User: An arginine on one of the target's helices sits against the acidic side chains of an antibody's first heavy-chain loop. How is the rest of the site held? The target is a prevent-host-death family antitoxin from a type II toxin-antitoxin system of Alphaproteobacteria.

Target sequence: MASETVYILQTYVQGRGKGLKAEPQVGCKDAEEARRKAERLAPLRLGVVAFSVSADTEMGDYDEQPTIIFKSGRLPPPFSDED

Starting antibody Fv: VH: QVQLVQSGAEVKKPGASVKVSCKAFGYPFEDYTTHWVRQAPGQGLEWVGWIDAYLGNINYAQKFQGRVTMTRDTSISTAYMELSRLRSDDTAVYYCARGPLDKDNGGGFDYWGQGTMVTVSS VL: DIQMTQSPSSVSASVGDRVTIACRASQSIESFLNWYQQRPGKAPQLLIYAASSLQSGVPSRFSGSGSGTDFTLTINSLQPEDFATYYCQQDYDTEYTFGGGTKLEIK

The two are predicted to dock like this:
Amino acid sequence: MASETVYILQTYVQGRGKGLKAEPQVGCKDAEEARRKAERLAPLRLGVVAFSVSADTEMGDYDEQPTIIFKSGRLPPPFSDED
Amino acid sequence: QVQLVQSGAEVKKPGASVKVSCKAFGYPFEDYTTHWVRQAPGQGLEWVGWIDAYLGNINYAQKFQGRVTMTRDTSISTAYMELSRLRSDDTAVYYCARGPLDKDNGGGFDYWGQGTMVTVSS
Amino acid sequence: DIQMTQSPSSVSASVGDRVTIACRASQSIESFLNWYQQRPGKAPQLLIYAASSLQSGVPSRFSGSGSGTDFTLTINSLQPEDFATYYCQQDYDTEYTFGGGTKLEIK
């Protein structure tokens, strides 16, 4: 059983009008790098989120439970505060 | 204060490539985007695309997709635009410009470089 | 992409006049419209962003109005330095476009 944690930065910019457009995800080496980059980009993006996912690399089902490290601004589900 | 300084004029033959540089002064380059806009002699302004200095993400106008490449070197606060397979109608002044200051409201290009004349002729 | 149509393409006016320049988008761009001034041989300068917001350092004789598809730049009491070409530009779409320009000439 192989288990890995990946650290991801996701950012959002203006799409059409007031909509959100996701930028390509950025892999980070650890939580501190993900947090630092997200904090740095927060004033330049509509939304940012740094999160981790722990996954069994053989199953491919590891996006169900992201752990939020840092978030700011406008974000879509599952990262928004609203249900 | 805030300033964008571009590389000098270029004369190129059709089929060649040109790479224009844009060096930023007086602001934290990694915190902003850089846009490229061109203007053919006697013509209007045409948006080419932008690059994000921190992440290196790009967005190109469809007209230039496949011919333009935007890069940056954060260690020297410099953005680059390269246009390949040049033709005579690429003759223009190429400007770099700093993107919006307010991410929530959109905005215009508040600081511009001096422009770089690129002439494409046989 | 979103086409931006400016009218008129040129206008002659005298110092002290009030001038209006129109910009029309091919579809609604809400208030995502910017105005630039370009003097001959110079880079453009931002005048108005978000349809009606005056950029810092721009004289109050400049104003912008409109939303949706129809926008206007107004210059009250023209000064000699206002004779230039004016461009609108939308940033509603992910691909930005400029209007064709309006040349303001001395009468």

Expert: That arginine is R40. Binder residues carry HC or LC for heavy or light chain, unprefixed residues are the target's, and numbering is sequential along each chain. Every structure and every effect on binding here is computed, not measured, and reflects how a predicted interface is judged.

R40 forms salt bridges with HC E30 and HC D31, while HC Y54 and HC L55 cover L41. HC D52 pairs with R45, and HC N57 hydrogen-bonds to E23. The light chain holds the stretch from Q14 to K18.

User: What does HC L55Y do?

Expert: The CDR-H2 leucine rests on L41. The variant ranks worse than the start, which remains the incumbent, the best design so far. No reliable pose emerges, though tyrosine may simply be too bulky here.

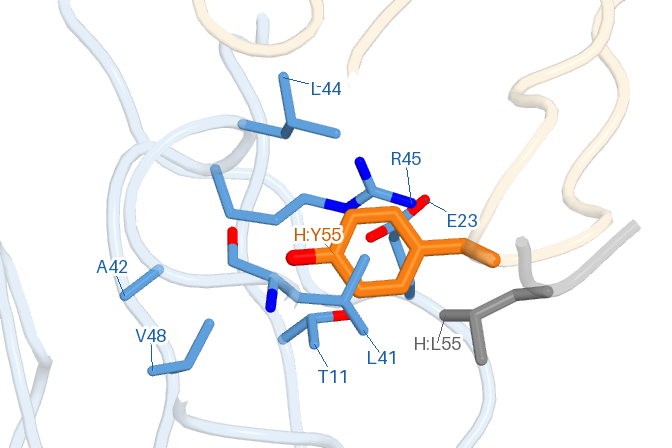
HC L55Y is overlaid on the earlier pose near L41 and R45, with the old side chain gray, the new one orange and target residues blue. Dashes in these pictures mark polar contacts in a single prediction; the discussion ignores those that don't recur across predictions.

User: And LC E30K?

Expert: This CDR-L1 glutamate only grazes K18. Reversing its charge is expected to hurt. The placement becomes uncertain, but a lysine facing a target lysine plausibly brings repulsion.

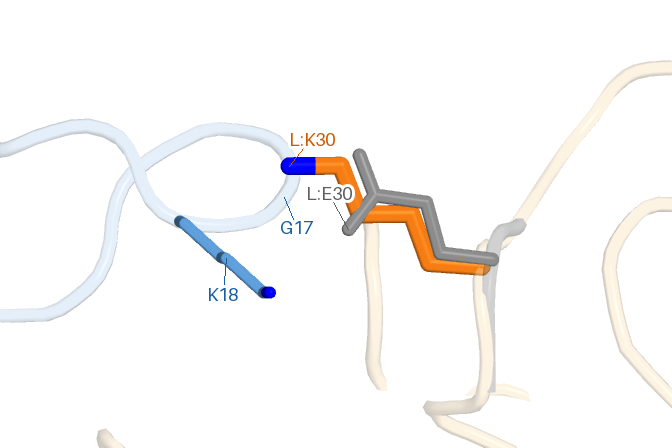
LC E30K is laid onto the earlier pose beside G17 and K18.

User: How about HC K103S + LC F32Y?

Expert: The CDR-H3 lysine brushes L44, R45 and L46, and the CDR-L1 phenylalanine lies against Q14, G17 and K18. The pair scores below the incumbent. With no dependable pose, contacts cannot say which substitution is responsible.

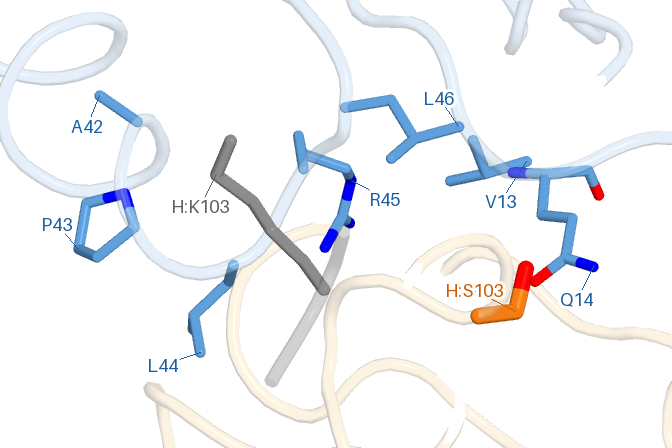
HC K103S is overlaid on the earlier pose near L44, R45 and L46.

User: What happens with HC G106R?

Expert: This CDR-H3 glycine has no lasting contact with the target. The variant ranks far better and becomes the incumbent. Arginine lies along Q14 and hydrogen-bonds to the backbone of G15 and G17, while LC E30 gains a salt bridge to K18. Glycines leave their backbone accessible, so a long hydrogen-bond donor probably gives this version of the loop a hold it lacked.

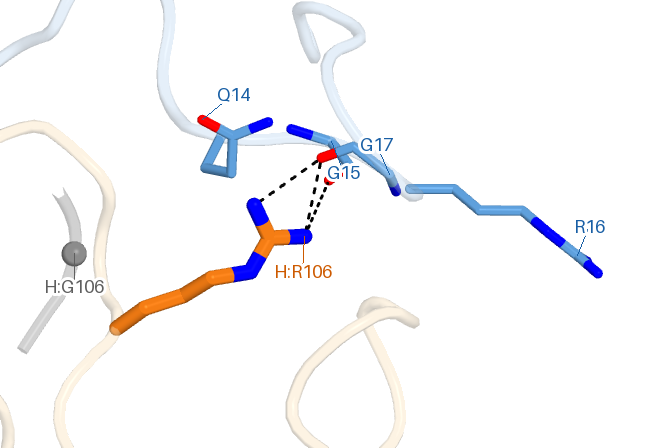
HC G106R is shown with Q14, G15, R16 and G17.

User: What about HC L55N + LC E30D?

Expert: The leucine covers L41, and the glutamate now pairs with K18. This scores far below the incumbent and yields no trustworthy pose. Asparagine may suit the nonpolar L41 poorly, and aspartate may fall short of K18, but the effects cannot be separated.

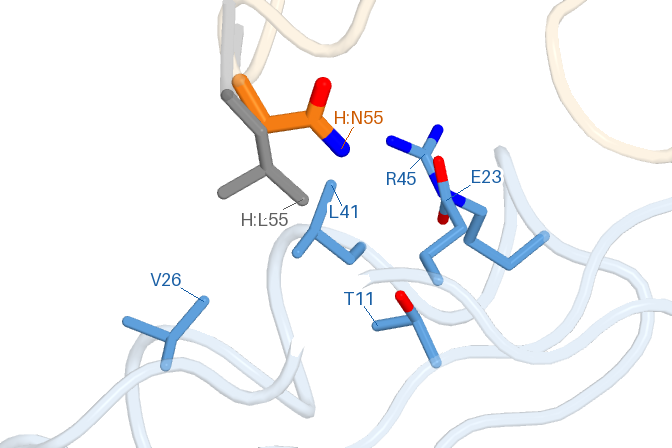
HC L55N is laid onto the earlier pose near V26 and L41.

User: And HC N57D + HC R106I?

Expert: The CDR-H2 asparagine bonds to E23, and the arginine holds Q14, G15 and G17. Together the substitutions are expected to hurt greatly. The pose is unresolved, but aspartate could repel E23, and isoleucine's side chain cannot donate hydrogen bonds.

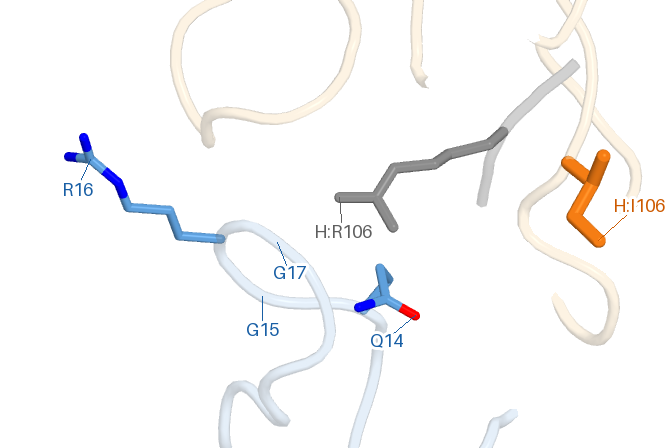
HC R106I is overlaid on the earlier pose beside Q14 through G17.

User: What does HC D31V do?

Expert: The CDR-H1 aspartate pairs with R40 and leans on L44. Valine ranks far worse, with no reliable placement. Since it could offer nonpolar contact but no charge, losing the salt bridge is the likely cost.

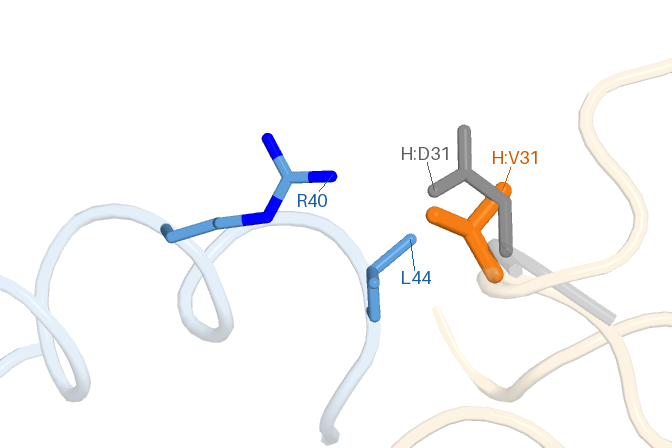
HC D31V is shown with R40 and L44.

User: How does HC Y54D + HC L55D fare?

Expert: In CDR-H2, the tyrosine lies across R40 and L41, and the leucine also meets L41. The variant scores far below the incumbent, and its docking is uncertain. Despite the positive R40, this patch probably needs nonpolar cover that short carboxylates cannot supply.

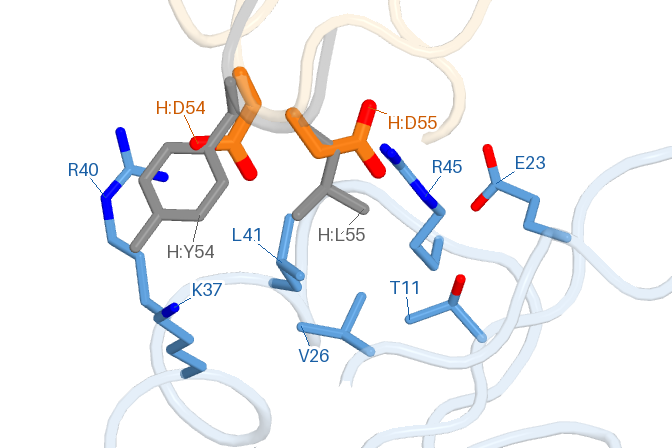
HC Y54D + HC L55D is laid onto the earlier pose near K37, R40 and L41.

User: And HC R106D + LC E30D?

Expert: The arginine engages Q14, G15 and G17, and the glutamate pairs with K18. This ranks far worse. Neither aspartate keeps a stable target contact, although HC Y54 picks up K37 and LC Y92 gains a backbone hydrogen bond with Q14. Both new side chains may be too short to reach the old partners.

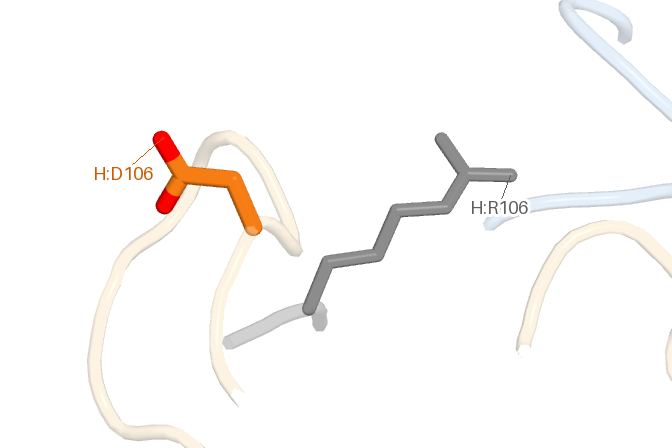
HC R106D is shown with the old binder laid onto the new pose and no target residue near enough to draw.

User: What about HC P100I + HC D102N?

Expert: Neither CDR-H3 residue touches the target consistently. The pair is expected to help and becomes the incumbent. HC N102 settles against L44 and HC L101 against V13, while HC I100 stays out of contact and LC E30 loses its bridge to K18. Removing a proline and a charge may let the loop sit closer, though neither substitution can take the credit alone.

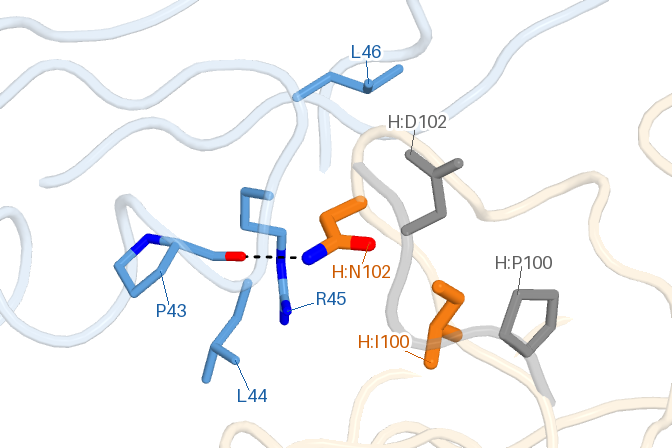
HC P100I + HC D102N is shown near P43 through L46, with the old binder laid onto the new pose.

User: What does LC Y92R do?

Expert: This CDR-L3 tyrosine lies against R16 and G17, and its backbone bonds to that of G17. The variant scores far below the incumbent. Arginine hydrogen-bonds to Q14 and the G17 backbone, but the ring's packing disappears, as does the bond from LC Q27 to R16. An aromatic face probably suits this basic stretch better than another positive charge.

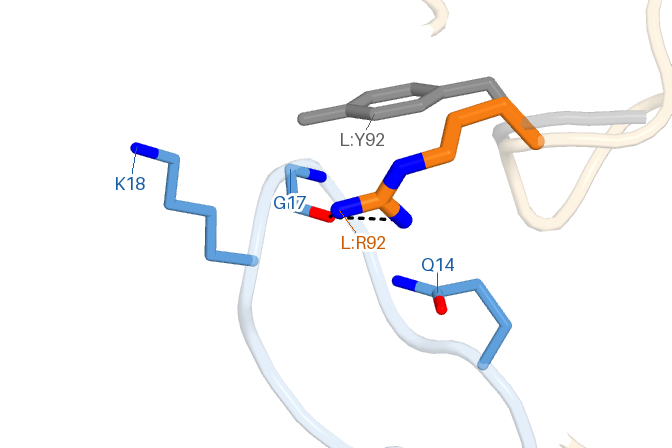
LC Y92R is shown with Q14, G17 and K18, the old binder overlaid on the new pose.

User: And HC R106Q + LC Y92Q?

Expert: The arginine bonds to Q14, G15 and G17, and the tyrosine covers R16 and G17. The pair ranks worse. HC Q106 has no lasting contact, while LC Q92 hydrogen-bonds with Q14 and G17 without replacing the ring's packing. HC I100 and HC L101 gain contact with L44 and R45 respectively, apparently too little to compensate.

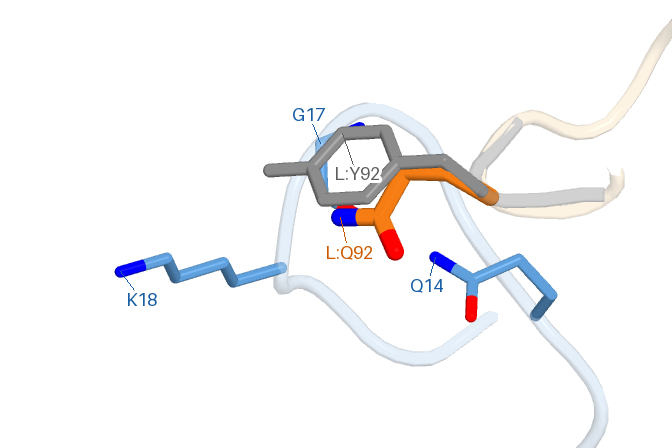
LC Y92Q appears beside Q14, G17 and K18, with the old binder laid onto the new pose.

User: How about HC Y54R?

Expert: The tyrosine spans R40 and L41. The substitution is expected to hurt greatly. Arginine only skims R40, L41 and L44, the pose shifts, and HC D31 loses its salt bridge to R40. Lost ring packing and a positive charge near R40 are both plausible causes.

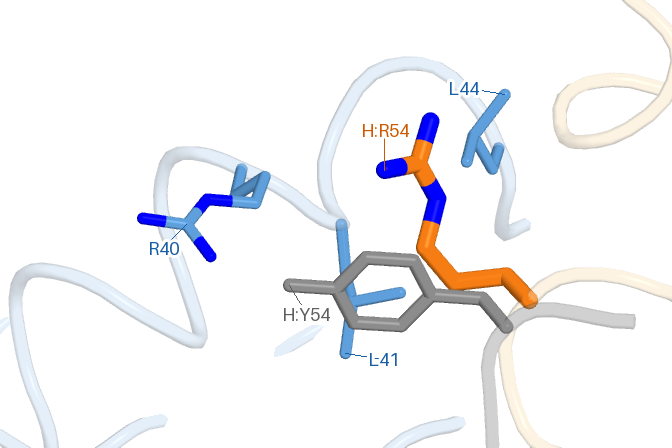
HC Y54R is shown with R40, L41 and L44.

User: What happens with HC Y54F + LC F32Y?

Expert: The tyrosine covers R40 and L41, and the phenylalanine now rests on G17 and K18. The variant scores about level with the incumbent, which stays. HC F54 keeps the same packing, while LC Y32 meets Q14 and G17 and bonds to the G17 backbone. This suggests that the ring matters more than the hydroxyl at HC 54, although opposing effects could cancel.

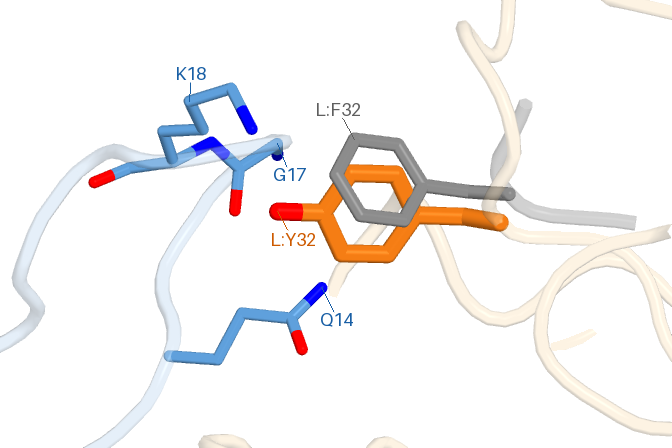
LC F32Y is shown with Q14, G17 and K18.

User: And HC N57R?

Expert: The asparagine hydrogen-bonds to E23. The variant ranks far worse. Arginine forms a salt bridge with E23, lies against P24 and bonds to its backbone, but also comes close to R45. That repulsion may outweigh the added contacts.

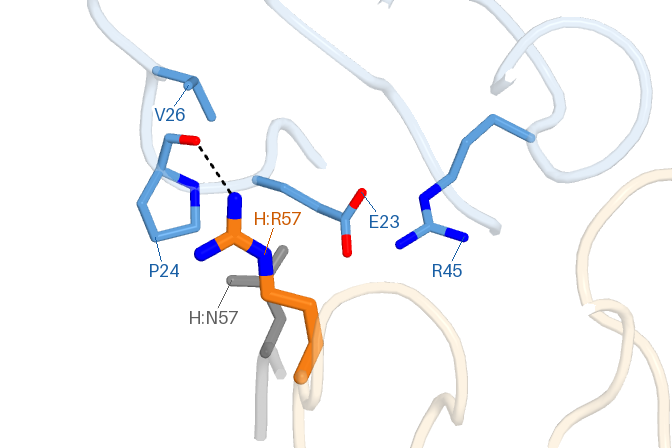
HC N57R is shown with E23, P24, V26 and R45.

User: What about HC L101R + HC R106G?

Expert: The leucine touches V13, and the arginine bonds to Q14, G15 and G17. The ranking is essentially unchanged, so the incumbent stays. HC R101 keeps V13 and pairs with E23, though near R45, while HC G106 hardly reaches Q14. The new salt bridge may offset the lost hydrogen bonds.

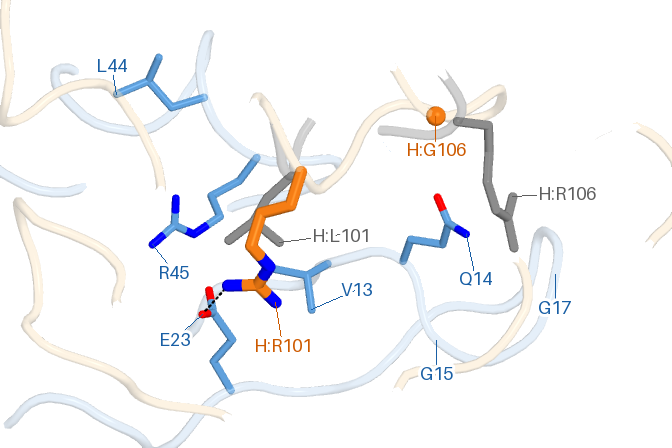
HC L101R + HC R106G is shown with V13, Q14, E23 and R45.

User: How does HC I100Q + HC R106T fare?

Expert: The isoleucine has no stable contact, and the arginine holds Q14, G15 and G17. This variant scores above the incumbent and replaces it. HC Q100 still lacks a lasting contact and HC T106 just brushes Q14. However, HC L101 now reaches R45, and HC D104 gains a backbone hydrogen bond with Q14 and a salt bridge to R74. The benefit seems indirect, perhaps a resettling of CDR-H3, and cannot be assigned to either substitution.

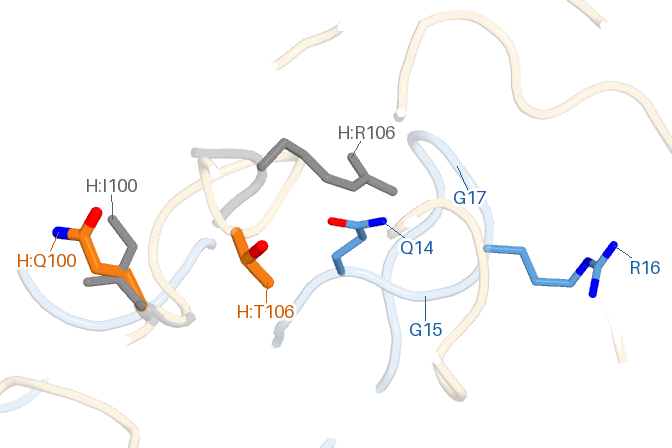
HC I100Q + HC R106T is shown with Q14 through G17.

User: Which design ranks best overall?

Expert: That one, which differs from the start by HC P100Q + HC D102N + HC G106T. It ranks far better than the start, and its interface is predicted with confidence.

Final sequence: VH: QVQLVQSGAEVKKPGASVKVSCKAFGYPFEDYTTHWVRQAPGQGLEWVGWIDAYLGNINYAQKFQGRVTMTRDTSISTAYMELSRLRSDDTAVYYCARGQLNKDNTGGFDYWGQGTMVTVSS VL: DIQMTQSPSSVSASVGDRVTIACRASQSIESFLNWYQQRPGKAPQLLIYAASSLQSGVPSRFSGSGSGTDFTLTINSLQPEDFATYYCQQDYDTEYTFGGGTKLEIK

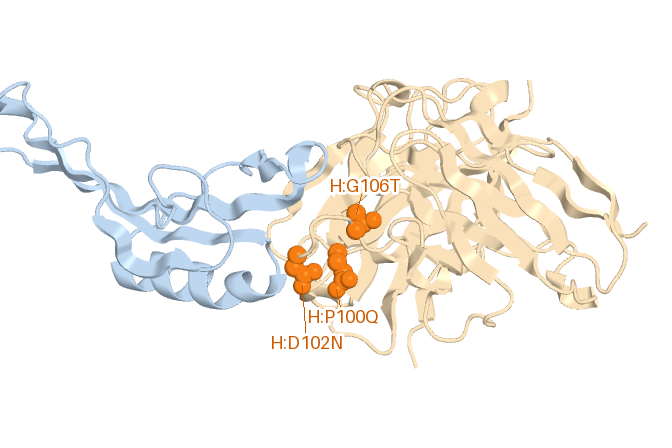
The whole final complex shows the target in pale blue, the binder in pale orange and the side chains that differ from the start as orange spheres.

User: So what does this target want from a binder?

Expert: The predictions favor acidic partners for its arginines: HC E30 and HC D31 for R40, HC D52 for R45, HC D104 for R74 and LC D93 for R16. Over R40 and L41 they favor an aromatic ring at HC 54 with leucine beside it at HC 55, and facing E23, a neutral asparagine at HC 57. Along Q14 to K18 they favor rings at LC 32 and LC 92, with glutamate kept at LC 30.

CDR-H3 is best judged as a whole. Arginine at HC 106 is expected to help in the starting loop, yet the top design has threonine there and glutamine at HC 100. Its contacts come from HC L101 on V13 and R45, HC N102 along P43 to R45, and backbone hydrogen bonds linking HC D104 and HC N105 with Q14.

The predictions argue against removing the charge at HC 31, enlarging HC 55 to tyrosine, making HC 54 and HC 55 both acidic, or placing positive side chains at HC 54, HC 57, LC 30 or LC 92, each of which faces a basic part of the target.